# Swapping residues in an antibody against a bacterial nuclease

Our target was a bacterial nuclease: MAMTPEGKVKKKIVEQLKALGCYYFFPATGGYGKSGVPDIVGCYNGKFFGIECKAGKNTPTALQEKNLREISEAYGIACVVNEDNMNDIKQILGG

We began with this antibody Fv, numbered sequentially along each chain: VH: QVQLVQSGAEVKKPGASVKVSCKASGYTFDFYFIHWVRQAPGQGLEYMGWIFAIYGGTNYAQKFQGRVTMTRDTSISTVYMEVRRLRSDDTAVYYCATFYGPNDVWGQGTLVTVSS VL: DIVMTQSPSSLSASVGDRVTITCRASQNVDDDLHWYQHEPGKAPKLLIYAADKLAGGVTSRFSGSGSGTDFTLTISTLQPEDFATYYCLQSYGRPYTFGGGTKVDIK

Backbone model:
């Protein structure tokens, strides 16, 4: 089965996260945890990060945006990553 | 509907600075990059750099390092691009933009004219 | 900086013609190459992203191909609204860079 456009974005992100030595994982969302969490979360240089992966025209839902905002308000790094910025993970995570 | 609305045209003398605004409406752009591109008369499109709006991180093309500053005010969904020490060859239409798919949104452009 | 070289710099064509424009990168840019249409007095418009993906609302007369260093934009049947300047943009390296443009004029 061919990789989806969003799957390609995730692949580019993960390659960079591995190269940077980040701790990261893909949260499970089976109804027992917090809803609308970012597709990828982790830690880099002592900071929590959350990355919402999108492709093409797709944008975050209201719940996904709320989670990104909460991460930012807690002094974490929150970002929407798509084909525009998927090669810039180091800059995104380092600020 | 998502829109980027830029500030109006400006006329400046060499040595001055100019600050162009780009206001987003229709969605919150905080978690995205906003790009700046310019086009001088008779020339092609020239990439200037991007700003990560919510955190203020920037990446500038080498040509503009030290002369360009991009800032933001997320409370009004606005980014700014300032060019200092203007020269006549900075005369151009300046655009803010996103680049991809149906979310590829461009401002209307801001003409900056630098003349003595 | 990654240099993007477009060919030709200009061309003349008639309505109904098939038009092919090329873009060559000075180094590998994977498929992180995008095509824009630009008419004077208007903002640029995205046509193709990620080398071969059609942007939303863009007619299927436009298609893109290529990867690595060599890329092609094709207009299958030129229409009156297609007379414009076309640019490639790479987003693989930093800074992002545009090609020099290809002006498509009425023959």
């Amino acid at each position: 089965m061919a990789m989806t456009p969003e799957g390609k974005v995730k692949k580019k992100i993960v390659e960079q996260l591995k190269a940077l030595g980040c701790y990261y994982f893909f949260p499970a969302t089976g109804g027992y945890g917090k809803s609308g969490v970012p597709d990828i979360v982790g830690c880099y240089n002592g900071k929590f990060f959350g990355i919402e992966c999108k492709a093409g025209k797709n944008t975050p839902t209201a719940l996904q945006e709320k989670n990104l905002r909460e991460i930012s308000e807690a002094y974490g790094i929150a970002c929407v990553v798509n084909e525009d910025n998927m090669n810039d993970i180091k800059q995104i995570l380092g600020g | 509907q998502v829109q980027l609305v830029q500030s109006g045209a400006e006329v400046k003398k060499p040595g001055a600075s100019v600050k162009v605004s780009c206001k987003a409406s229709g969605y919150t752009f905080d978690f995205y990059f906003i790009h700046w591109v310019r086009q001088a008369p008779g020339q092609g499109l020239e990439y200037m750099g991007w700003i990560f709006a919510i955190y203020g991180g920037t990446n500038y093309a080498q040509k503009f390092q030290g002369r360009v500053t991009m800032t933001r005010d997320t409370s009004i969904s606005t980014v700014y691009m300032e060019v200092r020490r203007l020269r006549s060859d900075d005369t151009a239409v300046y655009y803010c933009a996103t680049f991809y798919g149906p979310n590829d949104v461009w401002g209307q452009g801001t003409l900056v004219t630098v003349s003595s | 900086d990654i240099v993007m070289t477009q060919s030709p710099s200009s061309l003349s064509a008639s309505v109904g013609d098939r038009v092919t424009i090329t873009c060559r990168a000075s180094q590998n840019v994977d498929d992180d190459l995008h095509w824009y249409q630009h008419e004077p007095g208007k903002a640029p418009k995205l046509l193709i992203y990620a080398a071969d993906k059609l942007a939303g609302g863009v007619t299927s007369r436009f298609s893109g191909s290529g990867s690595g260093t060599d890329f092609t934009l094709t207009i299958s049947t030129l229409q009156p609204e297609d007379f414009a300047t076309y640019y490639c943009l790479q987003s693989y390296g930093r800074p992002y860079t545009f090609g020099g443009g290809t002006k498509v004029d009425i023959k």

All structures and binding changes here were computed, not observed.

## Trial 1: heavy F33N

First came heavy F33N, at a phenylalanine that lay against target Asn85, Asp88 and Ile92. The prediction suggested far poorer binding. No reliable pose emerged, but asparagine probably could not replace the ring's broad, nonpolar surface.

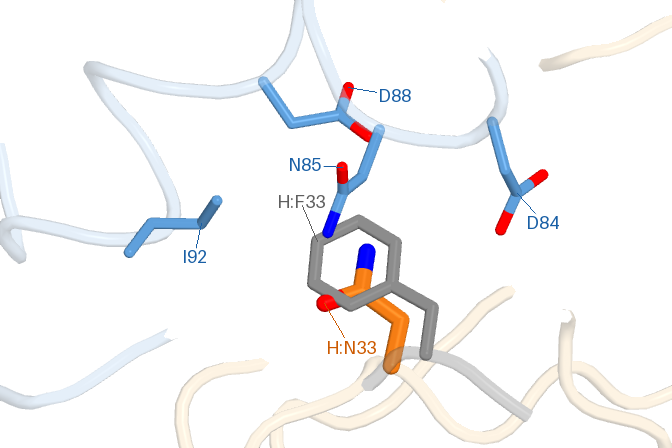
Heavy F33N, with the old side chain gray, the new one orange, and target Asp84, Asn85, Asp88 and Ile92 blue. These views use one predicted model apiece and draw its polar contacts as dashes; only those that persist from model to model count as bonds in the text.

## Trial 2: light Y92D

Light Y92D replaced a tyrosine that only grazed target Lys12 and Asn87. Introduced into this binder, it was a predicted setback. You might expect an acid to suit the nearby lysine, and without a trustworthy pose the loss went unexplained.

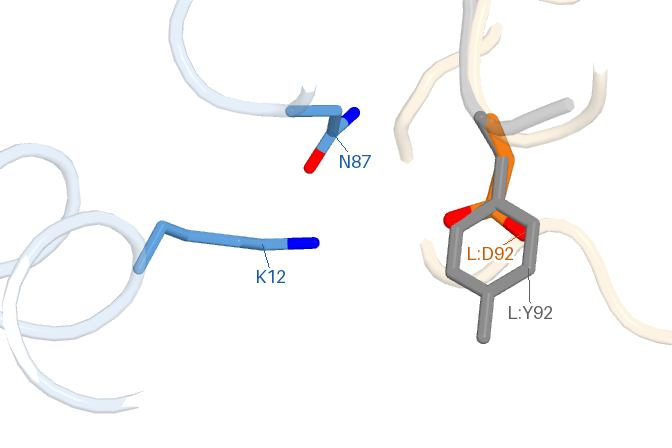
Light Y92D beside target Lys12 and Asn87.

## Trial 3: heavy F33N + Y100R

Heavy F33N + Y100R again removed the ring on target Asn85, Asp88 and Ile92, along with a tyrosine that had no steady partner. In this model, the pair appeared to leave binding far worse. The pose was uncertain, but the first swap had already done comparable damage alone, so we learned little about arginine.

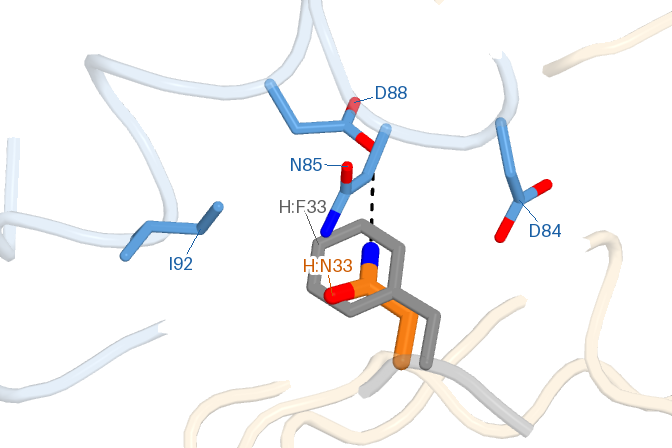
Heavy F33N near target Asn85, Asp88 and Ile92.

## Trial 4: heavy Y100L + N103Q

Heavy Y100L + N103Q changed two CDR-H3 residues, neither in consistent contact with the target. The calculation suggested essentially unchanged binding. Heavy Leu100 just brushed target Asp84 and heavy Gln103 found no partner, so presumably little was gained or lost.

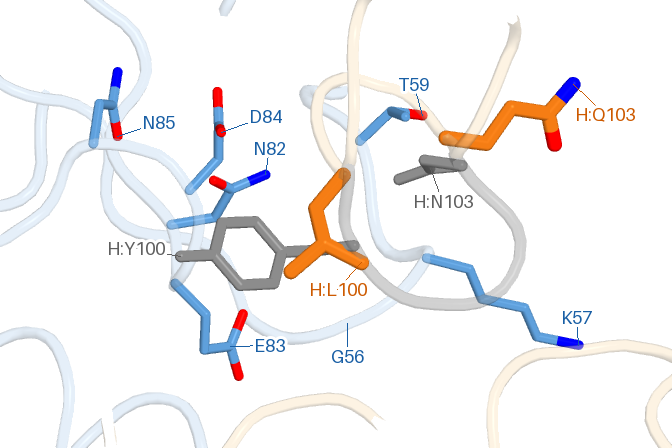
Heavy Y100L + N103Q with target Gly56, Lys57, Thr59 and Asp84.

## Trial 5: heavy Y55S + light D30S

Next came heavy Y55S + light D30S. The tyrosine had rested on target Ile77 and hydrogen-bonded to the backbone of target Gly76 and Ala78; the aspartate had formed a salt bridge with target Lys12.

Together, the swaps were a large predicted setback, with no dependable pose. Lost packing, lost charge pairing or both could have been responsible.

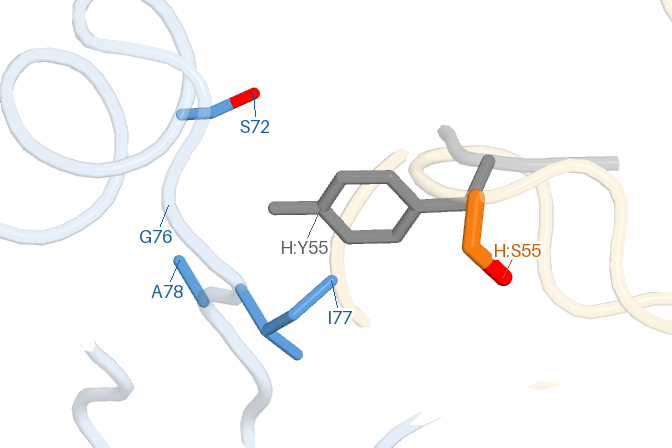
Heavy Y55S beside target Gly76, Ile77 and Ala78.

## Trial 6: heavy Y100F + light D32G

Heavy Y100F + light D32G altered an unengaged tyrosine and an aspartate that salt-bridged target Lys12 and hydrogen-bonded to target Asn87. The modelled antibody came out worse at binding and could not be placed confidently. Losing the aspartate's two interactions seemed the likelier cause, though neither swap was tested alone.

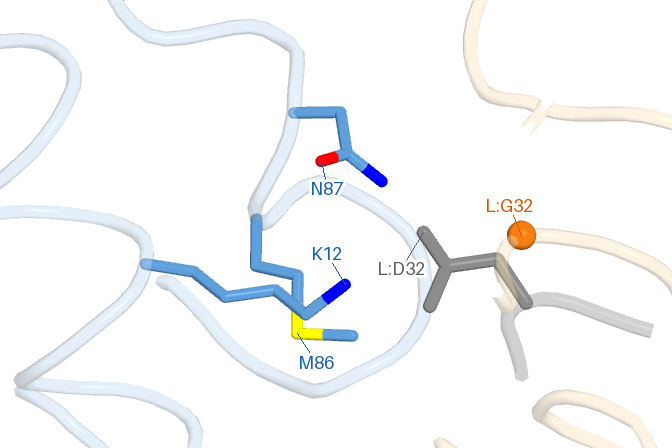
Light D32G with target Lys12, Met86 and Asn87.

## Trial 7: heavy F99L + Y100G

Heavy F99L + Y100G removed two rings, the first skimming target Asp84, the second lacking a steady contact. The prediction pointed to much poorer binding, without a clear pose. Such sparse contacts did not explain that; perhaps the rings supported the loop, or glycine loosened it.

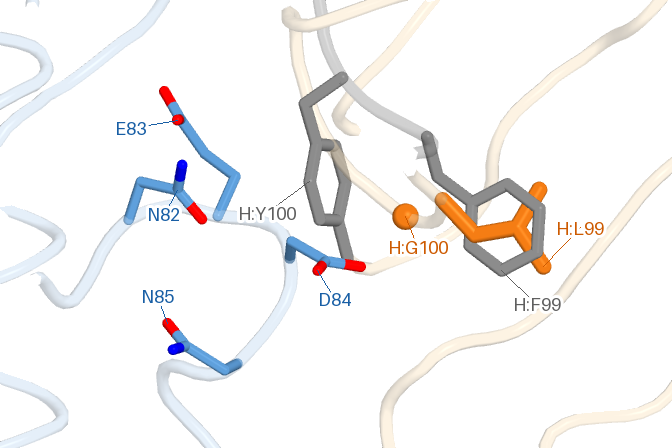
Heavy F99L + Y100G laid onto the earlier design's pose, near target Asn82, Glu83, Asp84 and Asn85.

## Trial 8: light Y92R

Light Y92R brought us back to the tyrosine grazing target Lys12 and Asn87. Here the swap was predicted to be neutral.

The arginine sat near the like charge of target Lys12. Elsewhere, heavy Phe52 and Gly57 reached target Gly95, while some contacts with target Glu65, Val80 and Asp84 disappeared. These changes may have cancelled, and the starting design remained the running best.

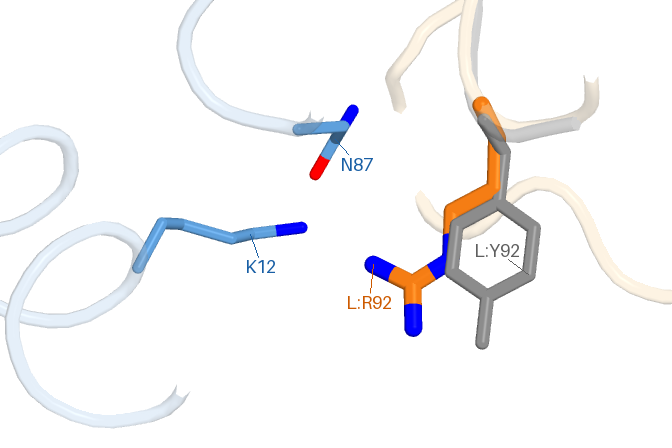
Light Y92R beside target Lys12 and Asn87.

## Trial 9: heavy Y55I

Heavy Y55I replaced the tyrosine that leaned on target Ile77 and hydrogen-bonded to the backbone on either side. In this model, it appeared to improve binding, and it entered the running best.

Notice that isoleucine gave up the hydrogen bonds but still packed against target Ile77. Nonpolar fit probably mattered more here, which would also agree with the poor result for the serine pair in trial 5.

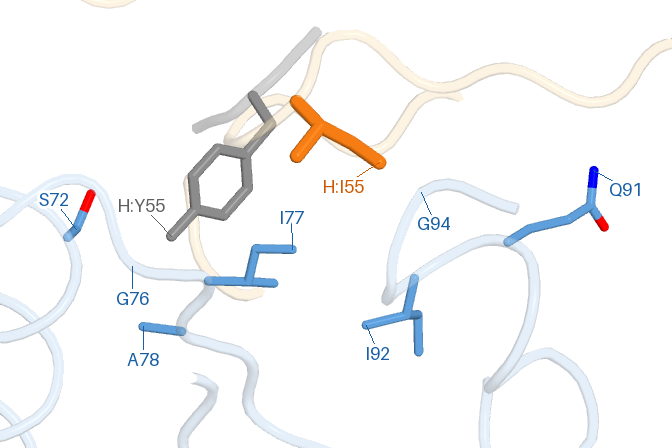
Heavy Y55I with target Gly76, Ile77 and Ala78.

## Trial 10: heavy P102D + light K53R

On that background, heavy P102D + light K53R changed a proline resting on target Lys57 and a lysine just reaching target Pro5. The calculation suggested far better binding, and both swaps were carried forward.

Heavy Asp102 lay against target Gly56 and Lys57, with a backbone-to-backbone hydrogen bond to the glycine, while light Arg53 settled onto target Pro5. Replacing proline frees a backbone NH and relaxes the chain, which may have helped, but we could not divide the credit.

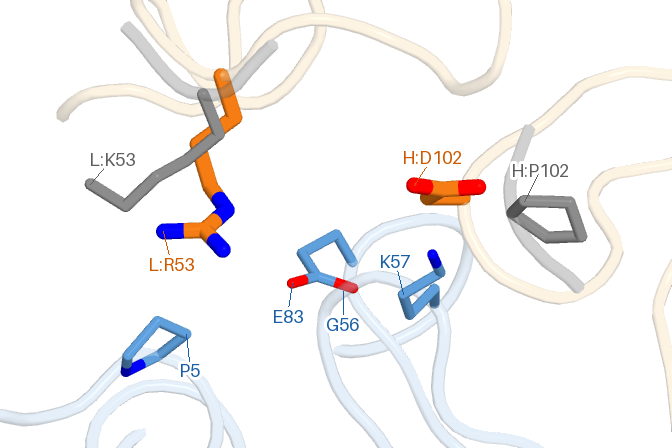
Heavy P102D + light K53R with target Pro5, Gly56, Lys57 and Glu83.

## Trial 11: heavy G57V + F99R

Heavy G57V + F99R replaced an unengaged glycine and a phenylalanine that now sat against target Asn82 and Asp84. Introduced into the running best, the pair made no clear difference to predicted binding and was not kept.

Heavy Val57 brushed target Gln91, and heavy Arg99 salt-bridged target Glu83 while still touching target Asp84. The cost of stripping water from those charges may have offset their attraction.

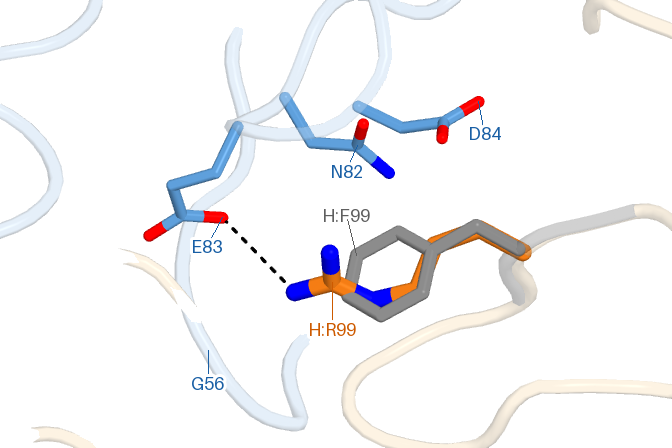
Heavy F99R near target Asn82, Glu83 and Asp84.

## Trial 12: heavy G101S + light R94K

With heavy G101S + light R94K, the old glycine had skimmed target Gly56 through Thr59, and the arginine had salt-bridged target Asp88 and hydrogen-bonded to target Gln91. Modelled binding appeared no better or worse, so the running best stood.

Serine hydrogen-bonded to the backbone of target Lys57. Lysine kept the salt bridge and hydrogen-bonded to the backbone of target Asn87, suggesting that either positive residue could serve.

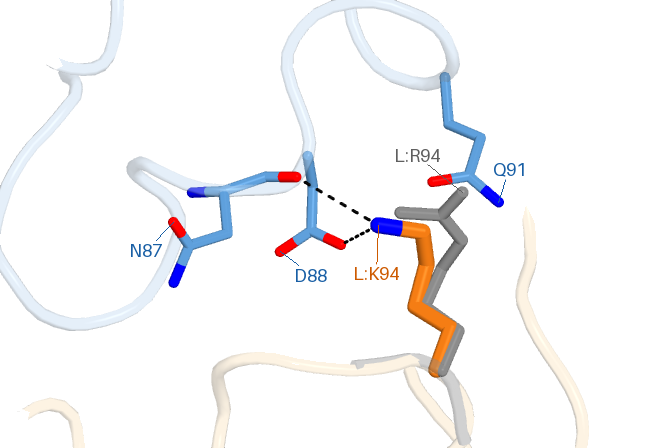
Light R94K with target Asn87, Asp88 and Gln91.

## Trial 13: heavy T28D + F33T

Heavy T28D + F33T changed a threonine hydrogen-bonded to target Glu65 and Arg69, plus our familiar ring on target Asn85, Asp88 and Ile92. The prediction indicated far poorer binding.

Aspartate salt-bridged target Arg69 and the new threonine hydrogen-bonded to target Asn85, but the ring's packing was gone, and heavy Phe31 no longer packed against target Glu65 or Val80. Given trial 1, the missing ring was the leading suspect.

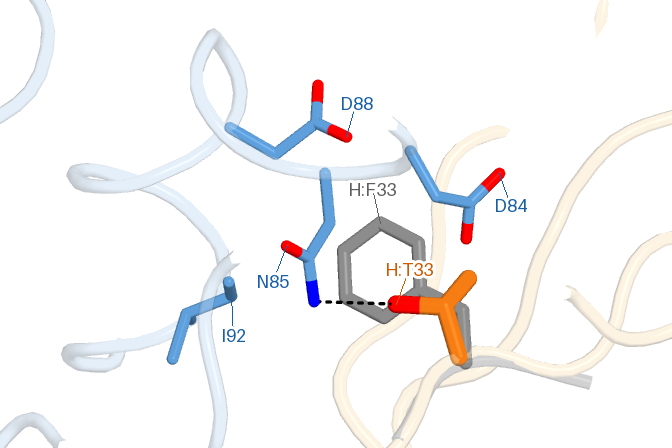
Heavy F33T beside target Asn85, Asp88 and Ile92.

## Trial 14: heavy F52V + light R94G

Heavy F52V + light R94G shortened a phenylalanine covering target Cys79 and Ile92 and removed the arginine holding target Asp88 and Gln91. In this binder, that was a predicted setback. Valine scarcely reached target Cys79, and glycine made no lasting contact. Either loss could have contributed.

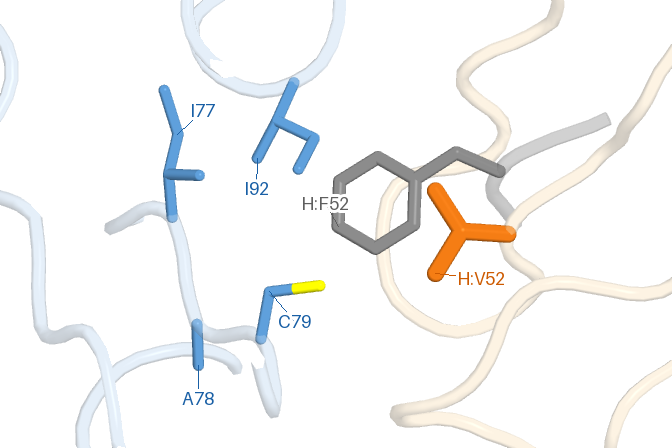
Heavy F52V with target Ile77, Ala78, Cys79 and Ile92.

## Trial 15: heavy Y100F + D102S

Heavy Y100F + D102S replaced a tyrosine now resting on target Thr59 and the aspartate against target Gly56 and Lys57. In this model, binding appeared far worse.

Yet serine kept the backbone hydrogen bond and added others, while phenylalanine only grazed target Gly56 and Asn82. Perhaps the negative charge near target Lys57 had mattered, or the tyrosine's packing; the contacts did not settle it.

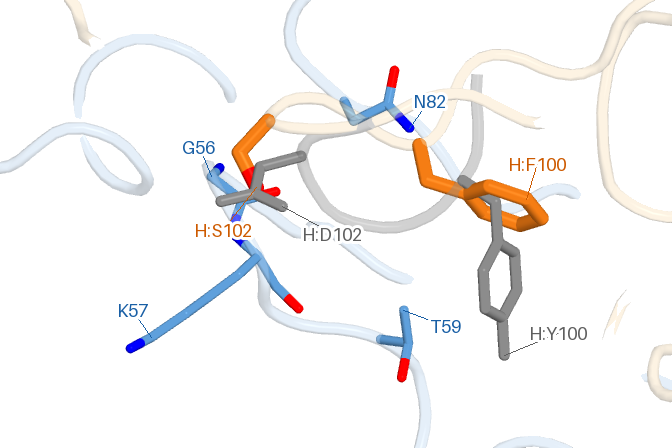
Heavy Y100F + D102S near target Gly56, Lys57, Thr59 and Asn82.

## Trial 16: heavy T28A + F99R

Heavy T28A + F99R removed the threonine hydrogen-bonded to target Glu65 and Arg69 and the ring against target Asn82 and Asp84. The calculation suggested better binding, and both swaps were kept.

Alanine only brushed the threonine's partners, and arginine rested on target Asp84 without the salt bridge of trial 11. Light Tyr49 gained contact with target Gly56, and light Arg94 hydrogen-bonded to the backbone of target Asn87. The interface may have resettled, but neither swap could be credited alone.

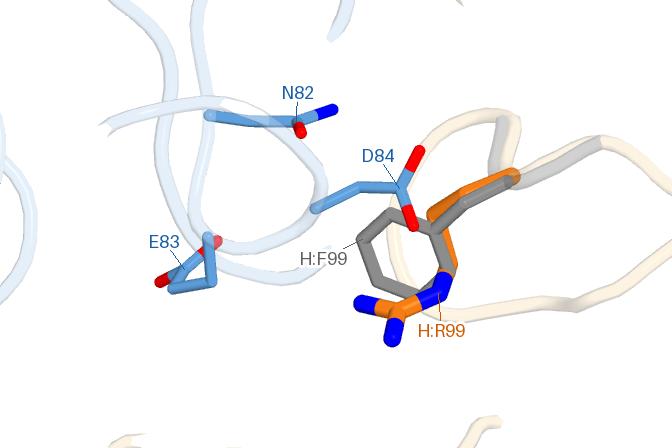
Heavy F99R beside target Asn82, Glu83 and Asp84.

## What the predictions favored

The overall best carried heavy T28A + Y55I + F99R + P102D and light K53R, and was predicted to bind far better than the start: VH: QVQLVQSGAEVKKPGASVKVSCKASGYAFDFYFIHWVRQAPGQGLEYMGWIFAIIGGTNYAQKFQGRVTMTRDTSISTVYMEVRRLRSDDTAVYYCATRYGDNDVWGQGTLVTVSS VL: DIVMTQSPSSLSASVGDRVTITCRASQNVDDDLHWYQHEPGKAPKLLIYAADRLAGGVTSRFSGSGSGTDFTLTISTLQPEDFATYYCLQSYGRPYTFGGGTKVDIK

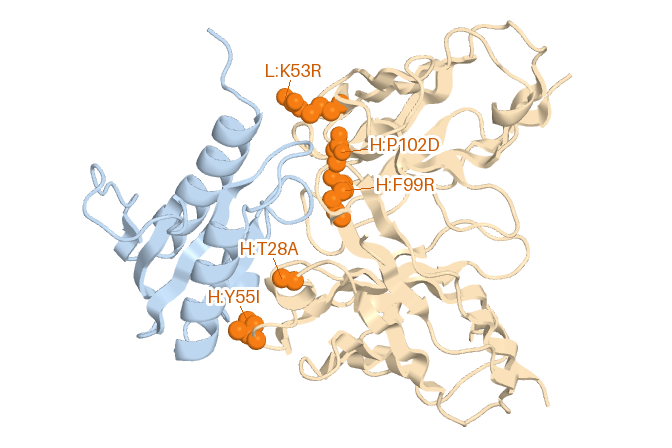
The final complex, with the target pale blue, the binder pale orange and the changed side chains as orange spheres.

So what did this target want? The predictions favored a nonpolar core: heavy Phe31 against target Leu68, Cys79 and Val80, heavy Phe33 and Phe52 around target Ile92, and heavy Ile55 on target Ile77. Single swaps supported heavy Phe33 and Ile55 most directly.

Around that core, they favored complementary charges: light Asp30 and Asp32 facing target Lys12, and arginine or lysine at light 94 facing target Asp88. Heavy Asp102 on target Gly56 and Lys57 was favored together with light Arg53, as was heavy Ala28 with heavy Arg99.

They argued against small polar residues at heavy 33 and aspartate at light 92. Less directly, paired swaps warned against removing those charges or trimming heavy 52, 55 or 100 to small residues. Extra hydrogen bonds or salt bridges did not reliably improve predicted binding, especially when packing was lost.